Student: The target is a DUF3152 domain-containing protein from Streptomyces, with this sequence: MPASGPGTFTVARAGVTKSGKGEPYRVEVEDGIGVDPDRAAEDIAAILADPRGWSHGGERSFRQVTDKSAGLVVKIGTAATTDRLCGAYGLKTRGEVNCRGGEQVMVNLKRWQLGSPQFDGPVAEYRALIINHEVGHWLGRGHETCPGKGRPAPAMMQQIDGLKGCVANAWPYDAKGRYLGGPKVP

The starting minibinder is: MITLRYGRIDVVILDGSADVKSDQGEFLAPAPLDGDESDEEIIRQAVRVLRLQFRNSPLRAFVERLLQ

Computed backbone of the complex, before any changes:
Amino acid sequence: MPASGPGTFTVARAGVTKSGKGEPYRVEVEDGIGVDPDRAAEDIAAILADPRGWSHGGERSFRQVTDKSAGLVVKIGTAATTDRLCGAYGLKTRGEVNCRGGEQVMVNLKRWQLGSPQFDGPVAEYRALIINHEVGHWLGRGHETCPGKGRPAPAMMQQIDGLKGCVANAWPYDAKGRYLGGPKVP
Amino acid sequence: MITLRYGRIDVVILDGSADVKSDQGEFLAPAPLDGDESDEEIIRQAVRVLRLQFRNSPLRAFVERLLQ
């Protein structure tokens, strides 16, 4: 897994729809990093469409596009490229984490491929947490923390920093459509 | 929880995370924390993040007014 790359990106085409409703988004993958853009876009589409995610049973929807109409751009890049892109928004990712900057979600390849030691679950679930957390910021949501021991960690919790007694969880909503939140002080 | 006020923004610190909000409670951006910053350093970082996050936004002027 490369720690750096050329900083050039390929736009994914998988899952593109010509019409329909939904927030237009685009998926880009840094060239030469060993991630297939179309495969990544399929995974991201499935996460965004899951009723436990921000779609919340159709309350919100997402539509993959390939052009500048995208109001959300999900990028998967090396740790070094992620640090540079996030740094342009004043954020410190330190080679380890993801970020949301402006309309862009920047996914660190290290997290995408390896998950996190603090997240006791399959890497596919950690990928869901990445997308839900950063898209949550894009939707205007701030950070949350653990609501209590044994409770699901909110998707807006920084779970890479530890679970504080919560159970690892990737999803903003449960199967019944209830929000899986924690303390957020206005 | 600790809230740092600057102009018309609040920097809300909870469990090692910092969120920057307007004085109306709107989430604007996260702010970086290393864990040993002074309050002044945290505010400077929050202001920097806001300016960068909104530099190309139609909300840029609104955000700048919050910082005055």

Tutor: Every structure and every effect on binding here comes from a computational prediction, not a measurement.

Student: What does V12A do to the binder in the first trial?

Tutor: It is predicted to bind worse than the starting design, which remains our reference. Val12, on the binder's second strand, only grazes the target's Val185 and Pro186, yet alanine leaves the complex without a reliable pose. The branched side chain may support the binder's own sheet, since such light contact hardly explains the loss.

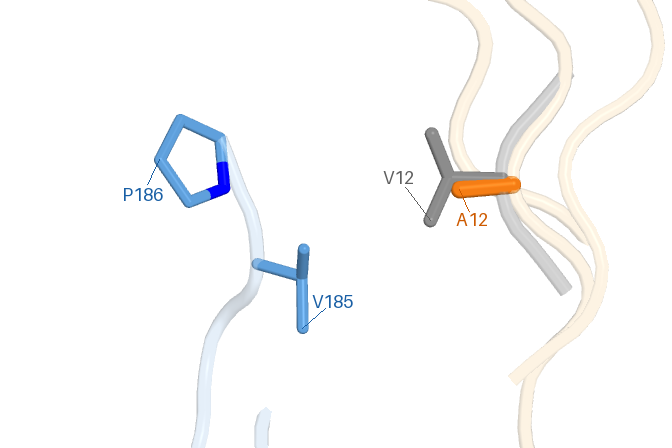
V12A overlaid on the reference pose near target Val185 and Pro186, with the old side chain gray, the new one orange and target residues blue. These views use one predicted model apiece and draw its polar contacts as dashes; the text goes by what most predictions agree on, which may be fewer bonds.

Student: And S17T, on the third strand?

Tutor: That variant is expected to be a weaker binder and is dropped. The binder's Ser17 hydrogen-bonds to the target's Gln158, whereas the threonine version cannot be placed with confidence. Threonine keeps the hydroxyl, so its extra methyl may crowd the site or turn that hydroxyl away.

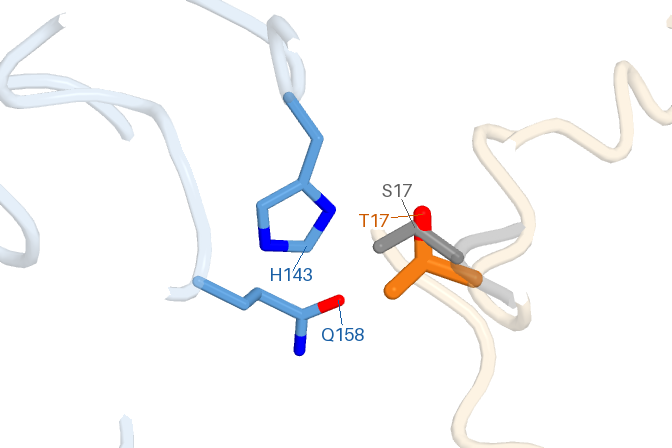
S17T overlaid on the reference pose, with target His143 and Gln158.

Student: What about Y6K together with L14M?

Tutor: The pair is predicted to improve binding and becomes the reference. Position 6, on the first strand, makes no lasting target contact as either residue. On the second strand, Leu14 rests against the target's Thr145, and the longer, more flexible methionine also reaches its Val185. That reach could help, but neither change is tested alone.

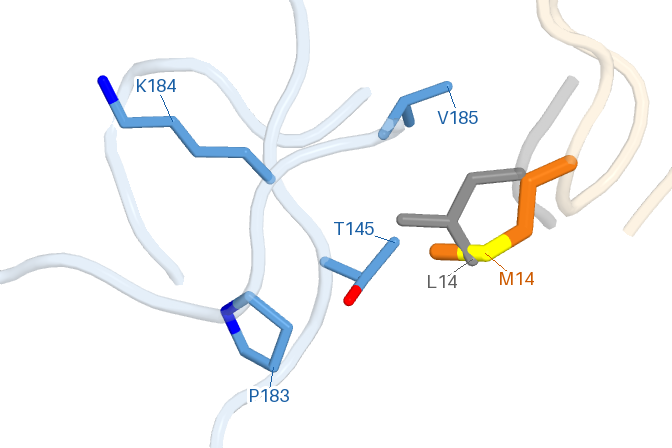
L14M with target Thr145, Pro183, Lys184 and Val185.

Student: How do T3E, P30E and A31F fare together?

Tutor: They are predicted to boost binding greatly, and all are carried forward. On the fourth strand, Pro30 only skims the target's Leu91 and His143, while Glu30 lies against its His137 and His143, despite the like charge of its nearby Glu134. The binder's Glu3 and Phe31 brush target Val185 and Leu91 respectively, where their predecessors had no stable contact.

Elsewhere, the binder's Met14 trades target Thr145 and Val185 for His143 and Pro186, its Val12 eases off Val185, and its Asp15 forms a salt bridge with target Lys164. This trial cannot divide the credit among the changes.

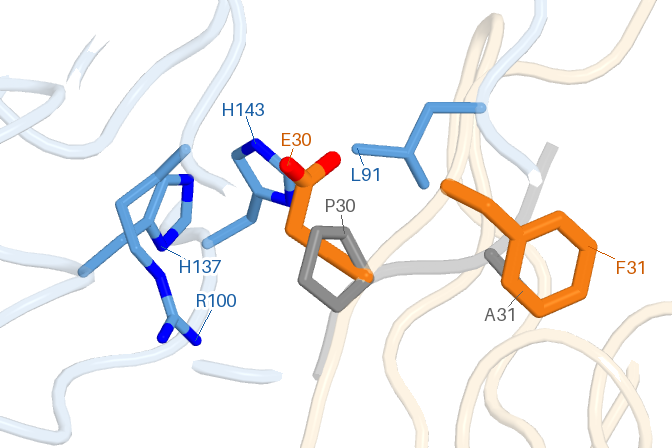
P30E and A31F with target Leu91, Arg100, His137 and His143.

Student: What happens with D15G?

Tutor: Predicted binding is about the same, so the reference keeps Asp15. Glycine in this binder loop gives up the salt bridge to the target's Lys164 and makes no steady contact of its own. The bridge apparently adds little, as is common for charge pairs exposed to water.

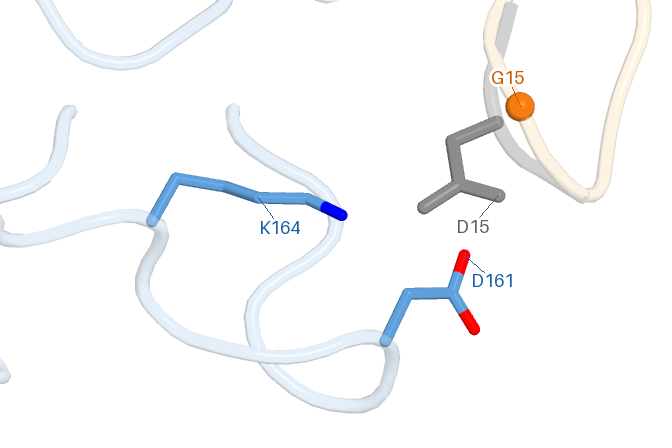
D15G with target Asp161 and Lys164.

Student: What does E30S do?

Tutor: It is predicted to diminish binding and is not kept. Serine removes the like charge near the target's Glu134, but only glances off its Leu91, His137 and His143, and the binder's Met14 loses target Pro186. Glutamate's reach to the histidines seems to be worth more than any repulsion costs.

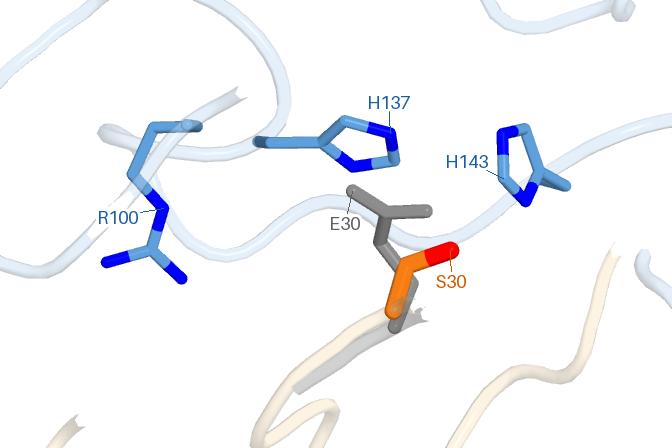
E30S with target Arg100, His137 and His143.

Student: And F27V, in the loop before the fourth strand?

Tutor: The variant is expected to be a much weaker binder, so Phe27 stays. Its ring lies across the target's His137, Gly140, Arg141 and Gly142, and with valine no dependable pose emerges. Glycines leave backbone exposed for a flat ring to cover, and valine is probably too small to do so.

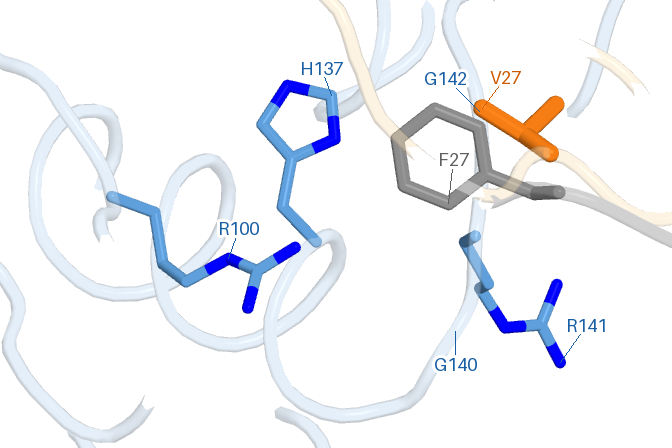
F27V overlaid on the reference pose, with target Arg100, His137, Gly140, Arg141 and Gly142.

Student: What comes of E30L with Q45L?

Tutor: This pair is predicted to impair binding severely and is discarded. The binder's Glu30 sits against the target histidines, while Gln45, on its helix, lightly touches target Gly90 and Lys92. With both leucines, the binding position becomes uncertain. A need for a long, polar residue at 30 would fit both this and the serine result, but Q45L may share the blame.

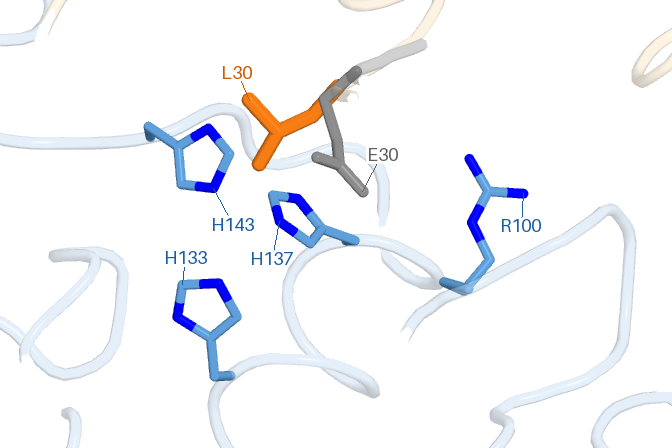
E30L overlaid on the reference pose, with target Arg100, His133, His137 and His143.

Student: How about S17T combined with Q45R?

Tutor: That design is predicted to bind far worse, and the reference stands. Without a trustworthy pose, neither Ser17's hydrogen bond to target Gln158 nor Gln45's light contacts have a clear replacement. Arginine might be repelled by the target's Lys92, but S17T is unfavorable alone in the starting design, so the arginine's role is unresolved.

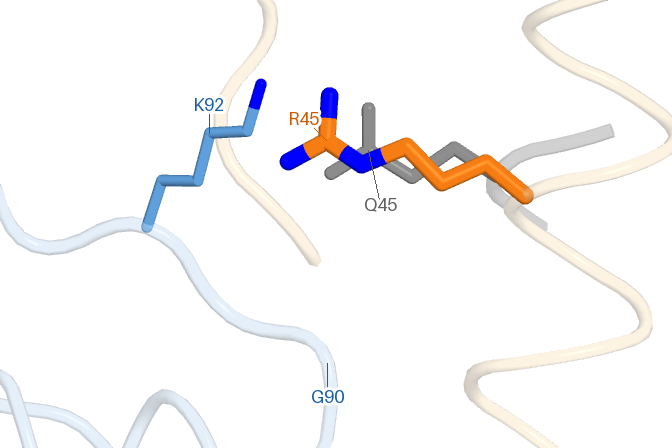
Q45R with target Gly90 and Lys92.

Student: What is the effect of D19H, on the third strand?

Tutor: It is predicted to diminish binding sharply and is set aside. The binder's Asp19 nestles against the target's Gly142 and His143, hydrogen-bonding to both the backbone and the side chain of that histidine. The variant has no well-defined pose. Histidine is polar too, but its bulkier ring probably cannot reproduce the carboxylate's geometry.

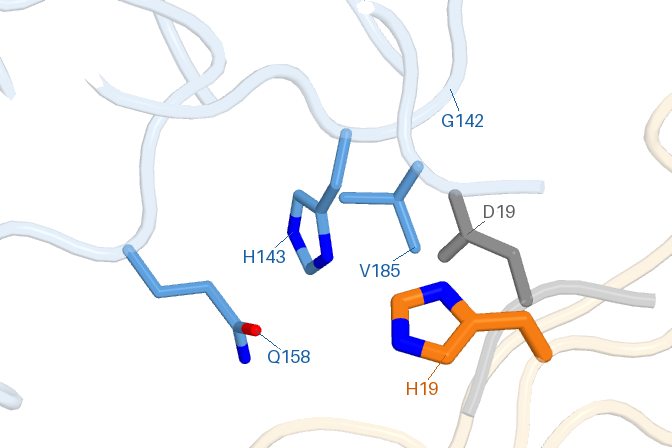
D19H with target Gly142, His143, Gln158 and Val185.

Student: And D19V at the same position?

Tutor: It too is expected to be a far weaker binder, so Asp19 remains. Again the complex cannot be confidently placed. Valine is close to aspartate in size, but its side chain cannot hydrogen-bond to the target's His143. Together, these trials suggest the site needs both compactness and well-placed hydrogen-bond acceptors.

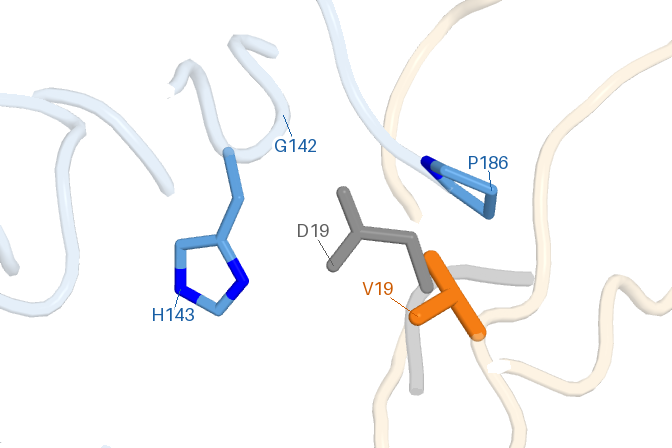
D19V with target Gly142, His143 and Pro186.

Student: What do V12E and I13L do on the second strand?

Tutor: Together they are predicted to bind much worse, and neither is kept. Position 12 exchanges faint contact with the target's Val185 and Pro186 for faint contact with its Lys184. Position 13 loses its slight touch on Pro186, and the binder's Met14 also leaves that proline. Both changes remove beta-branched residues, which favor strands, so a less stable sheet is plausible, though their effects cannot be separated.

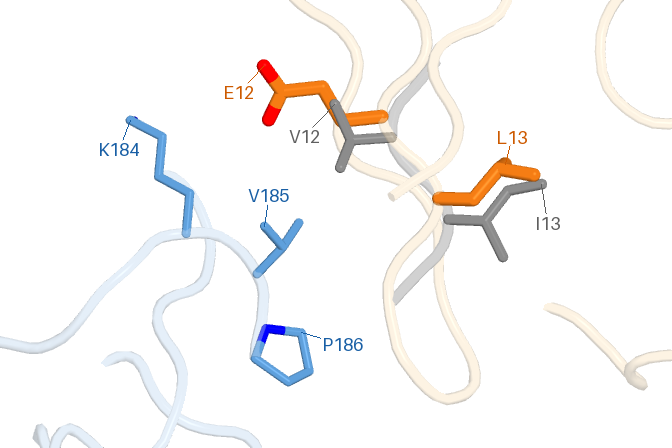
V12E and I13L with target Lys184, Val185 and Pro186.

Student: What about P32F, on the fourth strand?

Tutor: It is predicted to bind better and becomes the new reference. Pro32 rests only on the target's Leu91, while phenylalanine keeps that contact and extends to its Thr93, Val97 and Cys99. The ring probably fills a largely hydrophobic patch that proline leaves uncovered. The binder's Glu37 also gains a salt bridge with target Lys92.

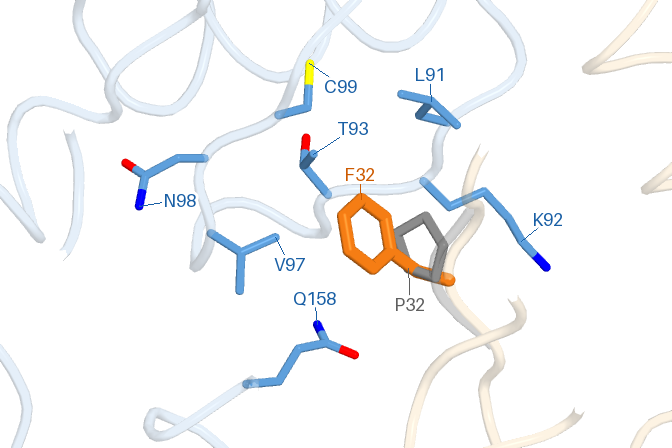
P32F with target Leu91, Lys92, Thr93, Val97, Asn98, Cys99 and Gln158.

Student: How does A29V with I43V turn out?

Tutor: The combination is predicted to impair binding and is not adopted. Neither position 29, on the fourth strand, nor 43, on the helix, contacts the target consistently before or after. Even so, the binder's Phe32 loses target Cys99, while its Lys21 gains contact with target Pro186, including a hydrogen bond to that residue's backbone. The effect looks indirect.

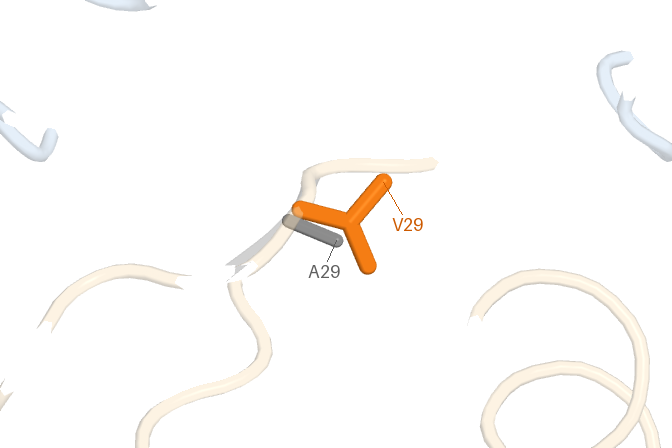
A29V, with no target residue close enough to be drawn.

Student: And A29V alone?

Tutor: It is also expected to be a weaker binder than the reference, so Ala29 stays. Valine still has no steady target contact, and the same shifts appear at the binder's Lys21 and Phe32. A29V is therefore enough to cause them without I43V. Its extra bulk may alter how the strand sits.

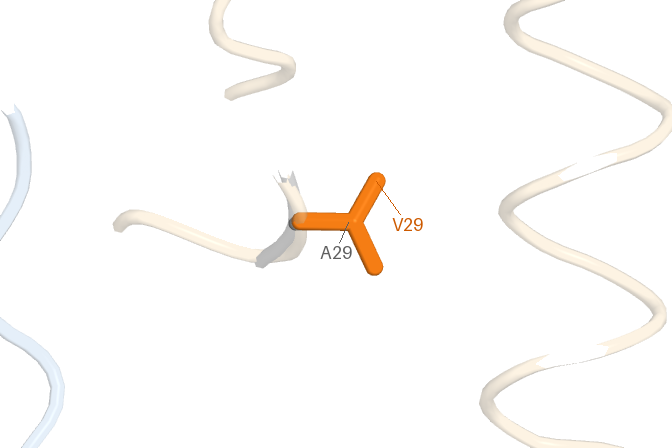
A29V as a single change, with no target residue near enough to show.

Student: Which design is best overall?

Tutor: The one carrying T3E, Y6K, L14M, P30E, A31F and P32F. It has a confidently modelled interface and is predicted to bind far better than the starting design. Its sequence is: MIELRKGRIDVVIMDGSADVKSDQGEFLAEFFLDGDESDEEIIRQAVRVLRLQFRNSPLRAFVERLLQ

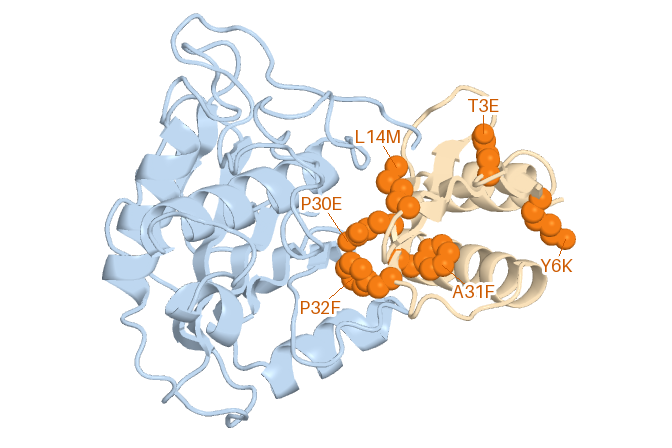
The whole final complex, with the target pale blue, the binder pale orange and the side chains that differ from the start as orange spheres.

Student: So what does this target want from a binder?

Tutor: The predictions favor polar partners around the target's histidines: Asp19 hydrogen-bonding to His143, and Glu30 lying against His137 and His143, with its own hydrogen bond to His143 in the final design. They also favor a small hydroxyl at binder position 17 for target Gln158, and aromatic rings at 27, over the target's Gly140 to Gly142, and at 32, on its Leu91, Thr93, Val97 and Cys99.

The binder's Val49, Leu52 and Gln53 meet the target around Tyr89 to Leu91 and Arg100 to Gly102, and its Asp34 and Glu37 pair with target Lys92, though no trial tests these residues. The salt bridge from the binder's Asp15 appears dispensable.

Within the binder, the predictions argue against replacing Asp19 with histidine or valine, shrinking Phe27 or Glu30, adding a methyl to Ser17, giving up Val12, or enlarging Ala29. As those last two suggest, even residues with little or no target contact can affect predicted binding.